Antibody replacements against the bacterial ribosomal N-acetyltransferase YdaF

The target is YdaF: MPVPVLETPQLCLYPLVPEDAPAVQALFPQWGIVRFLSDVVPWPYPADGAQRFICDVVQPDVAAGRGWYWSIRHKRQPADLIGVISLHDREDENRGFWIAPPWQRQGLATQACACVTAFWFEVLQKPRLRVYKAIDNVASVKISEHSGMRQIGMTDKRYVSGVLPTQVWEITREEWMQLH

The starting Fv, with heavy (HC) and light (LC) chains each numbered sequentially: VH: QVQLQQSDAELVKPGASVKISCKASGYYYNFPLMHWVKQKPEQGLEWIGYILAFNGNAKYNEKFKGKATLTADKSSSTAYMQLNSLTSEDSAVYFCKMGRPHYWGQGTTLTVSS VL: DIVMTQSQKFMSTSLGNRVSVTCKASQNIKKGLAWFQQKPGQSPKTLIYSASKRHSGVPDRFTGSGSGTDFTLTINNVQSEDLAEYFCQQYYGDRLTFGGGTKLEIK

Modelled complex:
């Protein structure tokens, strides 16, 4: 199944494509974005890091049906990529996102997460969604709490900023359906 | 706010077919799951099925397989239900209902009369 | 199929009173239950979803409670506009099933 265009009240989510690499390269390598991302993100970020990510990670995942990746765009400025959100068909860490700092703290991450989570459960009919959230990533933790997810454990995880205590959050399809 | 606008009441003869529409507007994802429900006067409500407008996938109550066909036009945010081989037992009010958020259409009255 | 039962088909009350409408599910549906109101000749209006969450624009006097198999819709301070039929509906799985309805009359 190809990655579809999705909509929310304020956002368009377009499939992430190689033409997005310059915009990602311009925005993503900021400490405020990457410090709570997995240490698989190279730091310092290479000059071709976005191109490598899209061509070597995104496109193969999409082709294999293992992943779905979107550019996040505000409807008032749809030409401007402001972030990325993704879903991953694997045991853990099923959803990830980042939003460029000028667009943070406006409820946009919440909208994007709600949208792709609805896609995960209704269209893809996946049985559960798990996310890992560093305790210090307060904004991201609040998204999990307010969406009705349950904290199912704690672990340490390696982030760009180091090893941090991390909450594991889960919601099942049945839980999601009855809460919405 | 979500609104579901259904097509007008229909008066049809036995054996005919009818196609009822349900257009969604307001806040929603561009992949709403749309249910269809039958209500006869002084009788309960019956679930007919749903369609996921995003990809056209539908699920039916076994009772309505062969009677109802659900389709959708994603570009116009409109779901459709076609009812075939109509009999007097098909006379009812038919509702579309969005699964999430929980909104109902205004209903479409179908009268099958000879 | 999950059978939804509203044992009270008809209830009568006075303005300002408190009334409770009950609904039983034939199996555990956790919180996958909605309540809707239907006035004569009108379309349904969702009052409660997820057993206890008020839908947009629904007055505070409507409350829902319960989980699992036993559910209650409570209407406090009944108003004249509450003359209607009240239905429970499960959406625990992919299919919907409905209670038989409870008609509320205001004397």
């Amino acid at each position: 199944m190809p990655v579809p265009v999705l909509e929310t009240p304020q956002l368009c989510l377009y499939p992430l494509v190689p033409e997005d690499a310059p915009a990602v390269q311009a925005l993503f390598p900021q400490w405020g974005i990457v410090r709570f991302l997995s240490d698989v993100v190279p730091w310092p970020y290479p000059a071709d890091g976005a191109q490598r990510f899209i061509c070597d990670v995104v496109q193969p995942d999409v082709a294999a049906g293992r992943g779905w990746y979107w550019s996040i765009r505000h409807k008032r400025q749809p030409a401007d990529l402001i972030g990325v959100i993704s879903l991953h068909d694997r045991e853990d860490e099923n959803r990830g996102f980042w939003i460029a700092p000028p667009w943070q703290r406006q409820g946009l991450a919440t909208q994007a997460c709600a949208c792709v989570t609805a896609f995960w459960f209704e269209v893809l009919q996946k049985p559960r969604l798990r996310v890992y959230k560093a305790i210090d990533n307060v904004a991201s933790v609040k998204i999990s709490e307010h969406s009705g997810m349950r904290q199912i454990g704690m672990t340490d995880k390696r982030y760009v900023s180091g090893v941090l205590p991390t909450q594991v959050w889960e919601i099942t399809r049945e839980e999601w359906m009855q809460l919405h | 706010q979500v609104q579901l606008q259904q097509s007008d009441a229909e008066l049809v003869k036995p054996g005919a077919s009818v196609k009822i529409s349900c257009k969604a507007s307001g806040y929603y994802y561009n992949f709403p799951l749309m249910h269809w429900v039958k209500q006869k006067p002084e009788q309960g409500l019956e679930w007919i099925g749903y369609i996921l407008a995003f990809n056209g996938n539908a699920k039916y109550n076994e009772k309505f397989k062969g009677k109802a066909t659900l389709t959708a036009d994603k570009s116009s945010s409109t779901a459709y239900m076609q009812l075939n081989s109509l009999t007097s037992e098909d006379s009812a009010v038919y509702f579309c209902k969005m699964g999430r958020p929980h909104y109902w259409g205004q209903g479409t009255t179908l009268t099958v009369s000879s | 199929d999950i059978v939804m039962t509203q044992s009270q088909k008809f209830m009568s009350t006075s303005l300002g009173n408190r009334v409770s409408v009950t609904c039983k599910a034939s199996q555990n549906i956790k919180k996958g239950l909605a309540w809707f109101q239907q006035k004569p000749g009108q379309s349904p209006k969702t009052l409660i979803y997820s057993a206890s969450k008020r839908h947009s624009g629904v007055p505070d006097r409507f409350t829902g409670s319960g989980s699992g198999t036993d559910f209650t819709l409570t209407i406090n301070n009944v108003q004249s506009e509450d003359l209607a039929e009240y239905f429970c509906q499960q959406y625990y799985g992919d299919r919907l099933t409905f209670g038989g309805g409870t008609k509320l009359e205001i004397k």

All structures and binding outcomes here come from a prediction model, and none has been tested in the laboratory.

The first mutant is LC K30S/K31Y/G32H, in CDR-L1. LC Lys30 rests against target Gln178, LC Lys31 hydrogen-bonds to it through its own backbone, and LC Gly32 just grazes it. Computed binding goes down sharply, and the model cannot place the antibody reliably. The larger side chains may crowd the site, but no single replacement can be blamed.

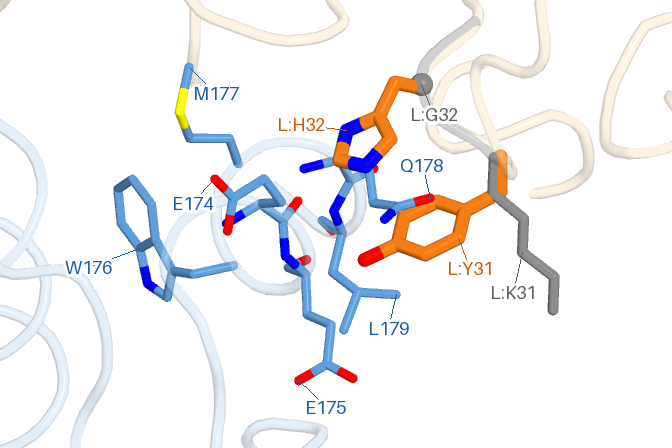
LC K31Y/G32H overlaid on the earlier pose near target Gln178, with old side chains gray, new ones orange and target residues blue. Throughout, dashed lines are the polar contacts of just the one model drawn; the text counts only contacts that most of the models share.

HC G99R adds a side chain in CDR-H3, where glycine makes no lasting target contact. The modelled interaction gets stronger, and this becomes the working design. HC Arg99 forms a salt bridge with target Glu122, lies against Met177 and hydrogen-bonds to the His180 backbone. Its long, positive side chain probably suits this gap between an acid and a backbone carbonyl.

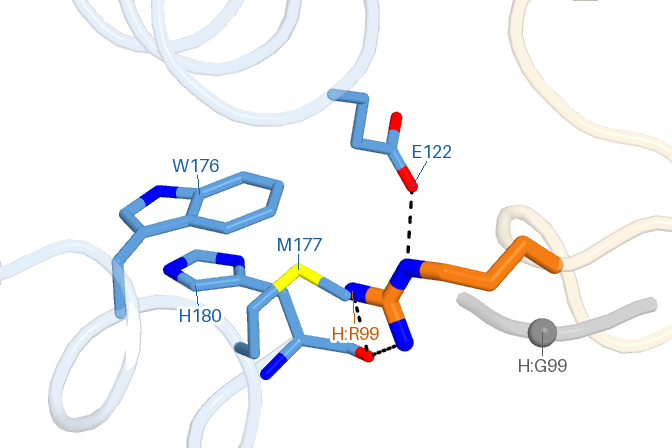
HC G99R with target Glu122, Trp176, Met177 and His180.

HC F54L changes a CDR-H2 ring that touches target Met1, Pro4, Phe119 and Val123. The predicted effect is positive, so leucine is kept. It retains all these partners except Met1, and HC Phe31 gains contact with target Ala118. A smaller nonpolar group may let the neighboring loops settle better onto this hydrophobic patch.

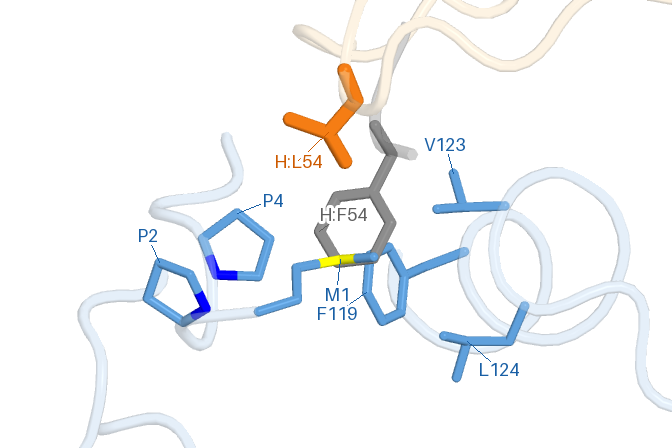
HC F54L beside target Met1, Pro4, Phe119 and Val123.

Next comes HC F31Y/L54Y/R99N. HC Phe31 covers target Leu6, Ala118, Phe119 and Val123, HC Leu54 shares that patch, and HC Arg99 pairs with target Glu122. The modelled interaction gets much weaker. HC Tyr31 loses target Ala118 and Phe119, HC Tyr54 shifts toward Met1, Pro2 and Leu124, and HC Asn99 hardly reaches Glu122. Poorer packing and the missing salt bridge are both plausible causes, which this mutant cannot separate.

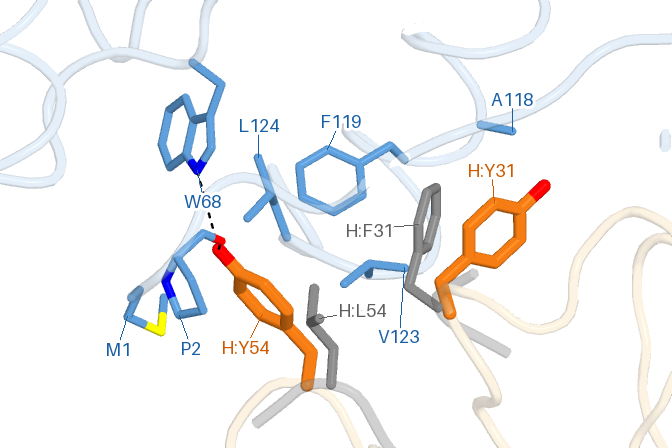
HC L54Y and F31Y near target Ala118, Phe119 and Val123, with the old binder overlaid on the new pose.

HC R100Y replaces an arginine that also forms a salt bridge with target Glu122, while leaning on Trp176 and His180. Computed binding goes down. Tyrosine touches the same residues but has no charge, suggesting that the ion pair matters beyond simply filling the space.

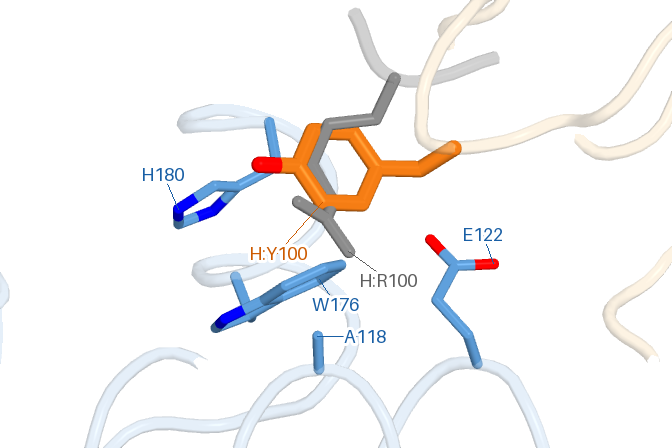
HC R100Y among target Glu122, Trp176 and His180.

The following mutant is LC S50K/Y91H/D94Y. LC Ser50 and LC Tyr91 each hydrogen-bond to the backbone of target Gln178, and LC Asp94 forms a salt bridge with target Arg173. The modelled interaction gets stronger, and all three enter the working design. LC Lys50 only rests on target Leu179, while LC His91 bonds to the Met177 backbone. LC Tyr94 bonds to the backbone of target Phe121 and lies across Gln125, Arg173 and Met177. This mutant alone cannot show which replacement helps.

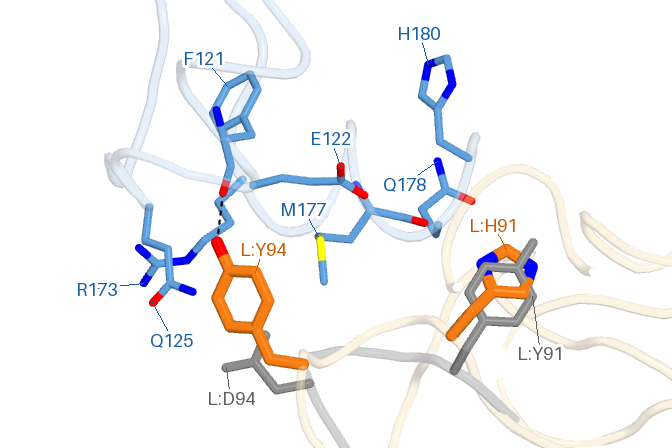
LC D94Y and Y91H with target Phe121, Arg173, Met177 and Gln178.

LC Y94D reverses one of those replacements, removing the tyrosine that spans target Phe121, Gln125, Arg173 and Met177. The predicted effect is negative, and tyrosine stays. Aspartate restores the salt bridge to target Arg173 but loses the other contacts. Broad packing with a backbone hydrogen bond appears to be worth more here than the charge pair.

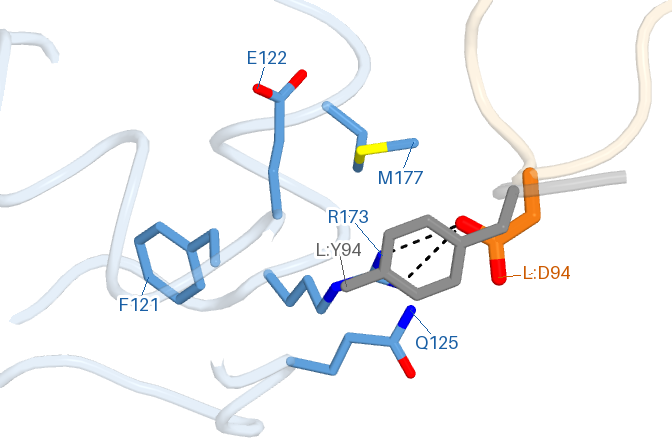
LC Y94D near target Phe121, Gln125, Arg173 and Met177.

LC H91Y reverses another, at the CDR-L3 histidine that bonds to the target Met177 backbone and touches Gln178. Computed binding falls steeply. Tyrosine still contacts both residues, with its hydrogen bond moved to the Gln178 backbone. The contacts hardly explain so large a loss, though the smaller ring may fit this helix end better.

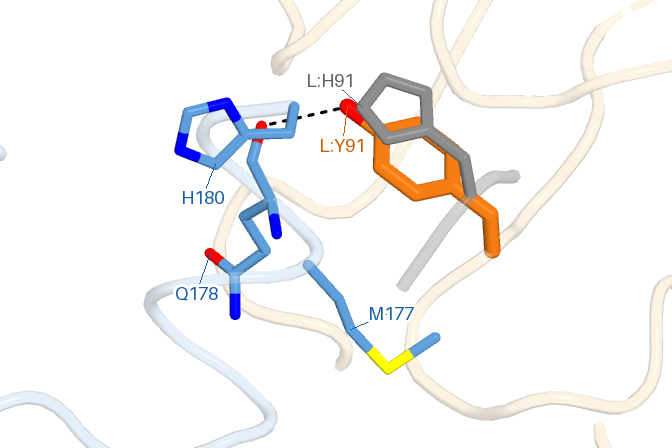
LC H91Y beside target Met177, Gln178 and His180.

HC R100Y is now tried with the altered light chain, where arginine still engages target Glu122, Trp176 and His180. This time the modelled interaction gets far weaker. Tyrosine keeps target Trp176 and His180 but loses Glu122 altogether. Both backgrounds therefore point to a need for positive charge here.

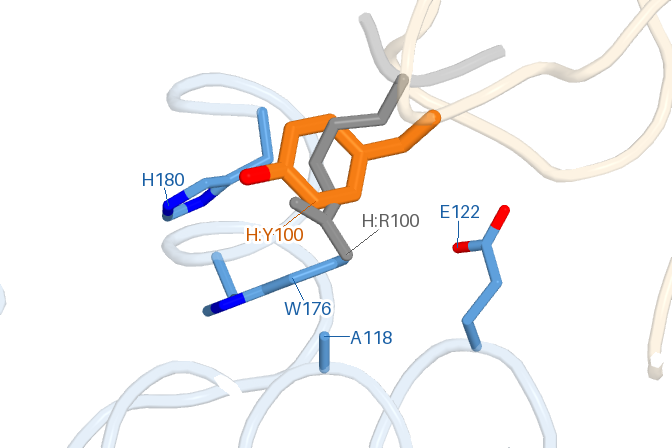
HC R100Y with target Ala118, Glu122, Trp176 and His180.

LC I29Y changes a CDR-L1 isoleucine that only brushes target Gln178. The predicted effect is strongly negative, and no dependable pose emerges. Target contacts offer no explanation. This position commonly points inward to support the loop, so a bulky ring may distort it.

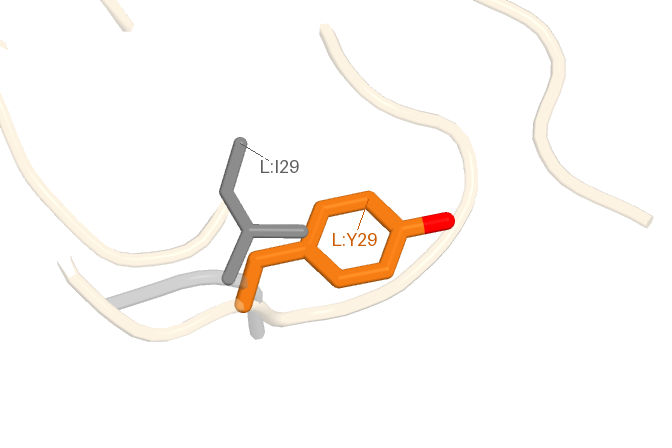
LC I29Y overlaid on the earlier pose, with no target residue close enough to draw.

LC Y94K puts lysine in place of the ring lying over target Gln125, Arg173 and Met177 and bonding to Phe121. Computed binding goes down by a wide margin. Lysine keeps only target Arg173, bringing like charges together. Repulsion on top of lost packing would explain why it fares worse than aspartate.

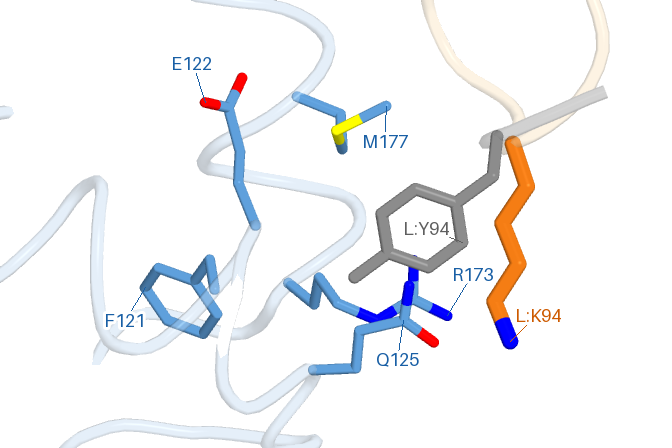
LC Y94K near target Phe121, Gln125, Arg173 and Met177.

HC Y29F removes the hydroxyl from a CDR-H1 tyrosine that touches target Thr8 and Cys115 and shares a backbone hydrogen bond with Glu7. The modelled interaction gets weaker. Phenylalanine gives up those contacts and merely skims target Glu7, which suggests that the loop sits differently.

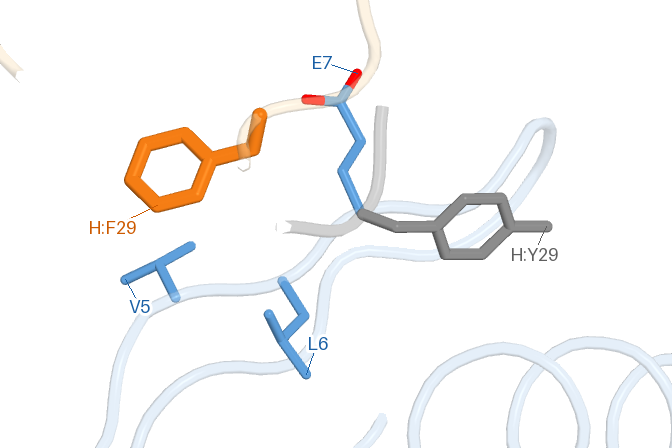
HC Y29F near target Val5, Leu6 and Glu7, with the old binder overlaid on the new pose.

LC K50S restores the original CDR-L2 serine in place of a lysine resting on target Leu179. Computed binding goes up, and the working design takes the serine. It keeps target Leu179 and regains the hydrogen bond to the Gln178 backbone, which a short hydroxyl side chain seems well placed to make. The earlier triple mutant thus probably gained despite its lysine.

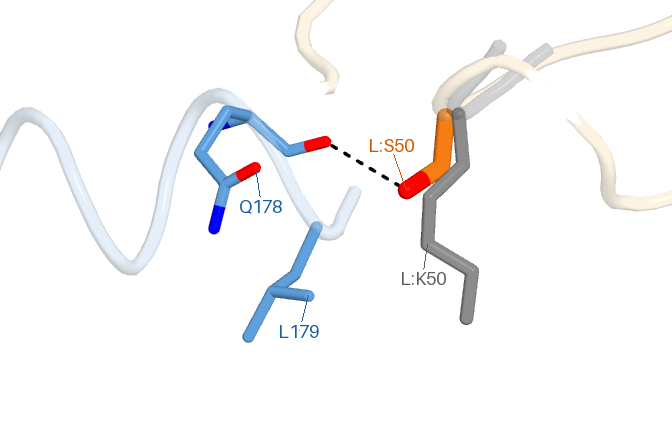
LC K50S with target Gln178 and Leu179.

HC Y29L returns to the tyrosine lying against target Thr8 and Cys115. Computed binding is essentially unchanged, and tyrosine is retained. Like phenylalanine, leucine loses both contacts and scarcely meets target Glu7. That packing may therefore be dispensable, and the contacts do not explain why the two replacements fare differently.

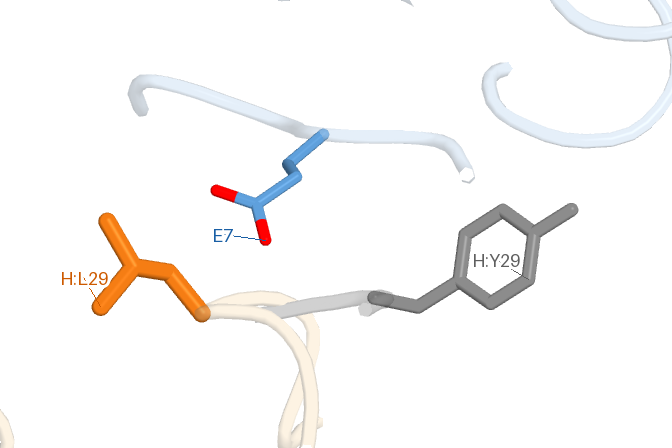
HC Y29L near target Glu7, with the old binder overlaid on the new pose.

HC L33Y enlarges a CDR-H1 residue with no stable target contact. The predicted effect is negative and large. Tyrosine hydrogen-bonds to target Gln125 and the Glu122 backbone, but HC Tyr50 loses its bond to target Gln125, and LC Tyr94 its bond to Phe121. The new ring seems to gain contacts at its neighbors' expense.

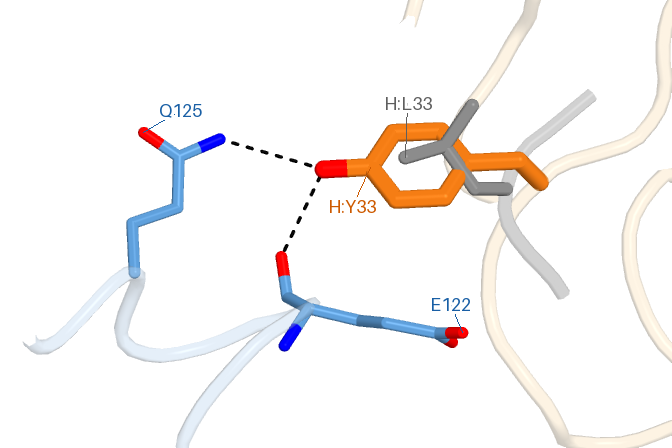
HC L33Y beside target Glu122 and Gln125.

LC K31P replaces the lysine whose backbone hydrogen-bonds to target Gln178. The modelled interaction gets weaker. Proline touches target Gln178 but loses the bond, probably because it has no backbone NH to donate and also restricts the loop's shape.

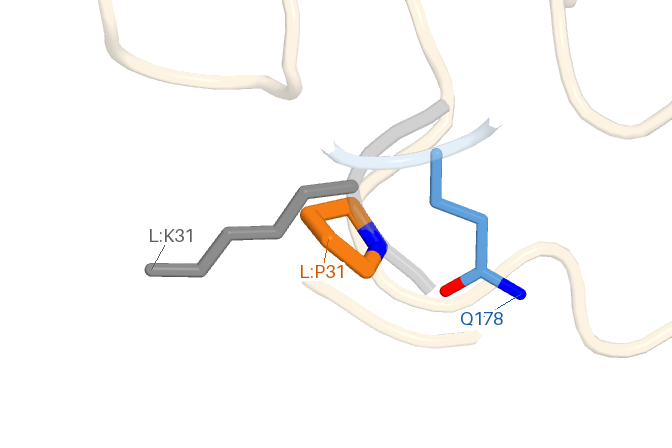
LC K31P next to target Gln178.

The best design overall carries HC F54L/G99R and LC Y91H/D94Y, with a confidently modelled interface and computed binding far above the start: VH: QVQLQQSDAELVKPGASVKISCKASGYYYNFPLMHWVKQKPEQGLEWIGYILALNGNAKYNEKFKGKATLTADKSSSTAYMQLNSLTSEDSAVYFCKMRRPHYWGQGTTLTVSS VL: DIVMTQSQKFMSTSLGNRVSVTCKASQNIKKGLAWFQQKPGQSPKTLIYSASKRHSGVPDRFTGSGSGTDFTLTINNVQSEDLAEYFCQQHYGYRLTFGGGTKLEIK

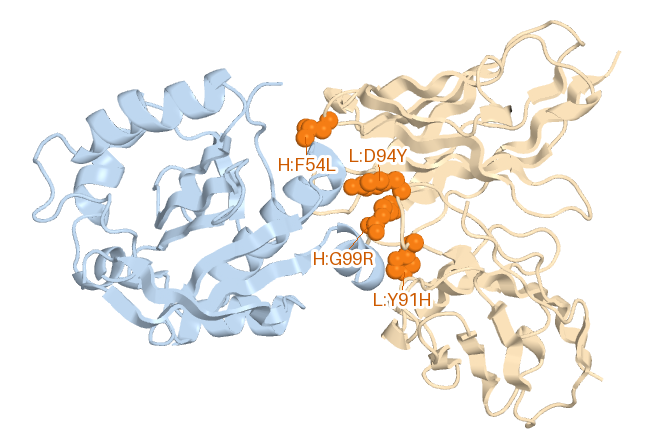
The final complex, with the target pale blue, the binder pale orange and side chains that differ from the start as orange spheres.

The predictions favor a binder that meets target Glu122 with positive charge, from arginines at HC 99 and 100. They favor nonpolar cover for the patch around target Pro4, Leu6, Phe119 and Val123, supplied by HC Phe31, HC Leu52 and HC Leu54, where leucine is preferred to phenylalanine. The backbone of target Met177 to His180 suits compact hydrogen-bonding groups, notably LC Ser50 and LC His91, while Gln178 also pairs with the backbone of LC 31. Near target Phe121 and Arg173, tyrosine at LC 94 is favored over either charge tried.

The predictions argue against lysine at LC 50 or 94, proline at LC 31, phenylalanine at HC 29, and tyrosine at HC 33, HC 100, LC 29 or LC 91. On this target, a new contact appears useful only when it spares the more valuable ones around it.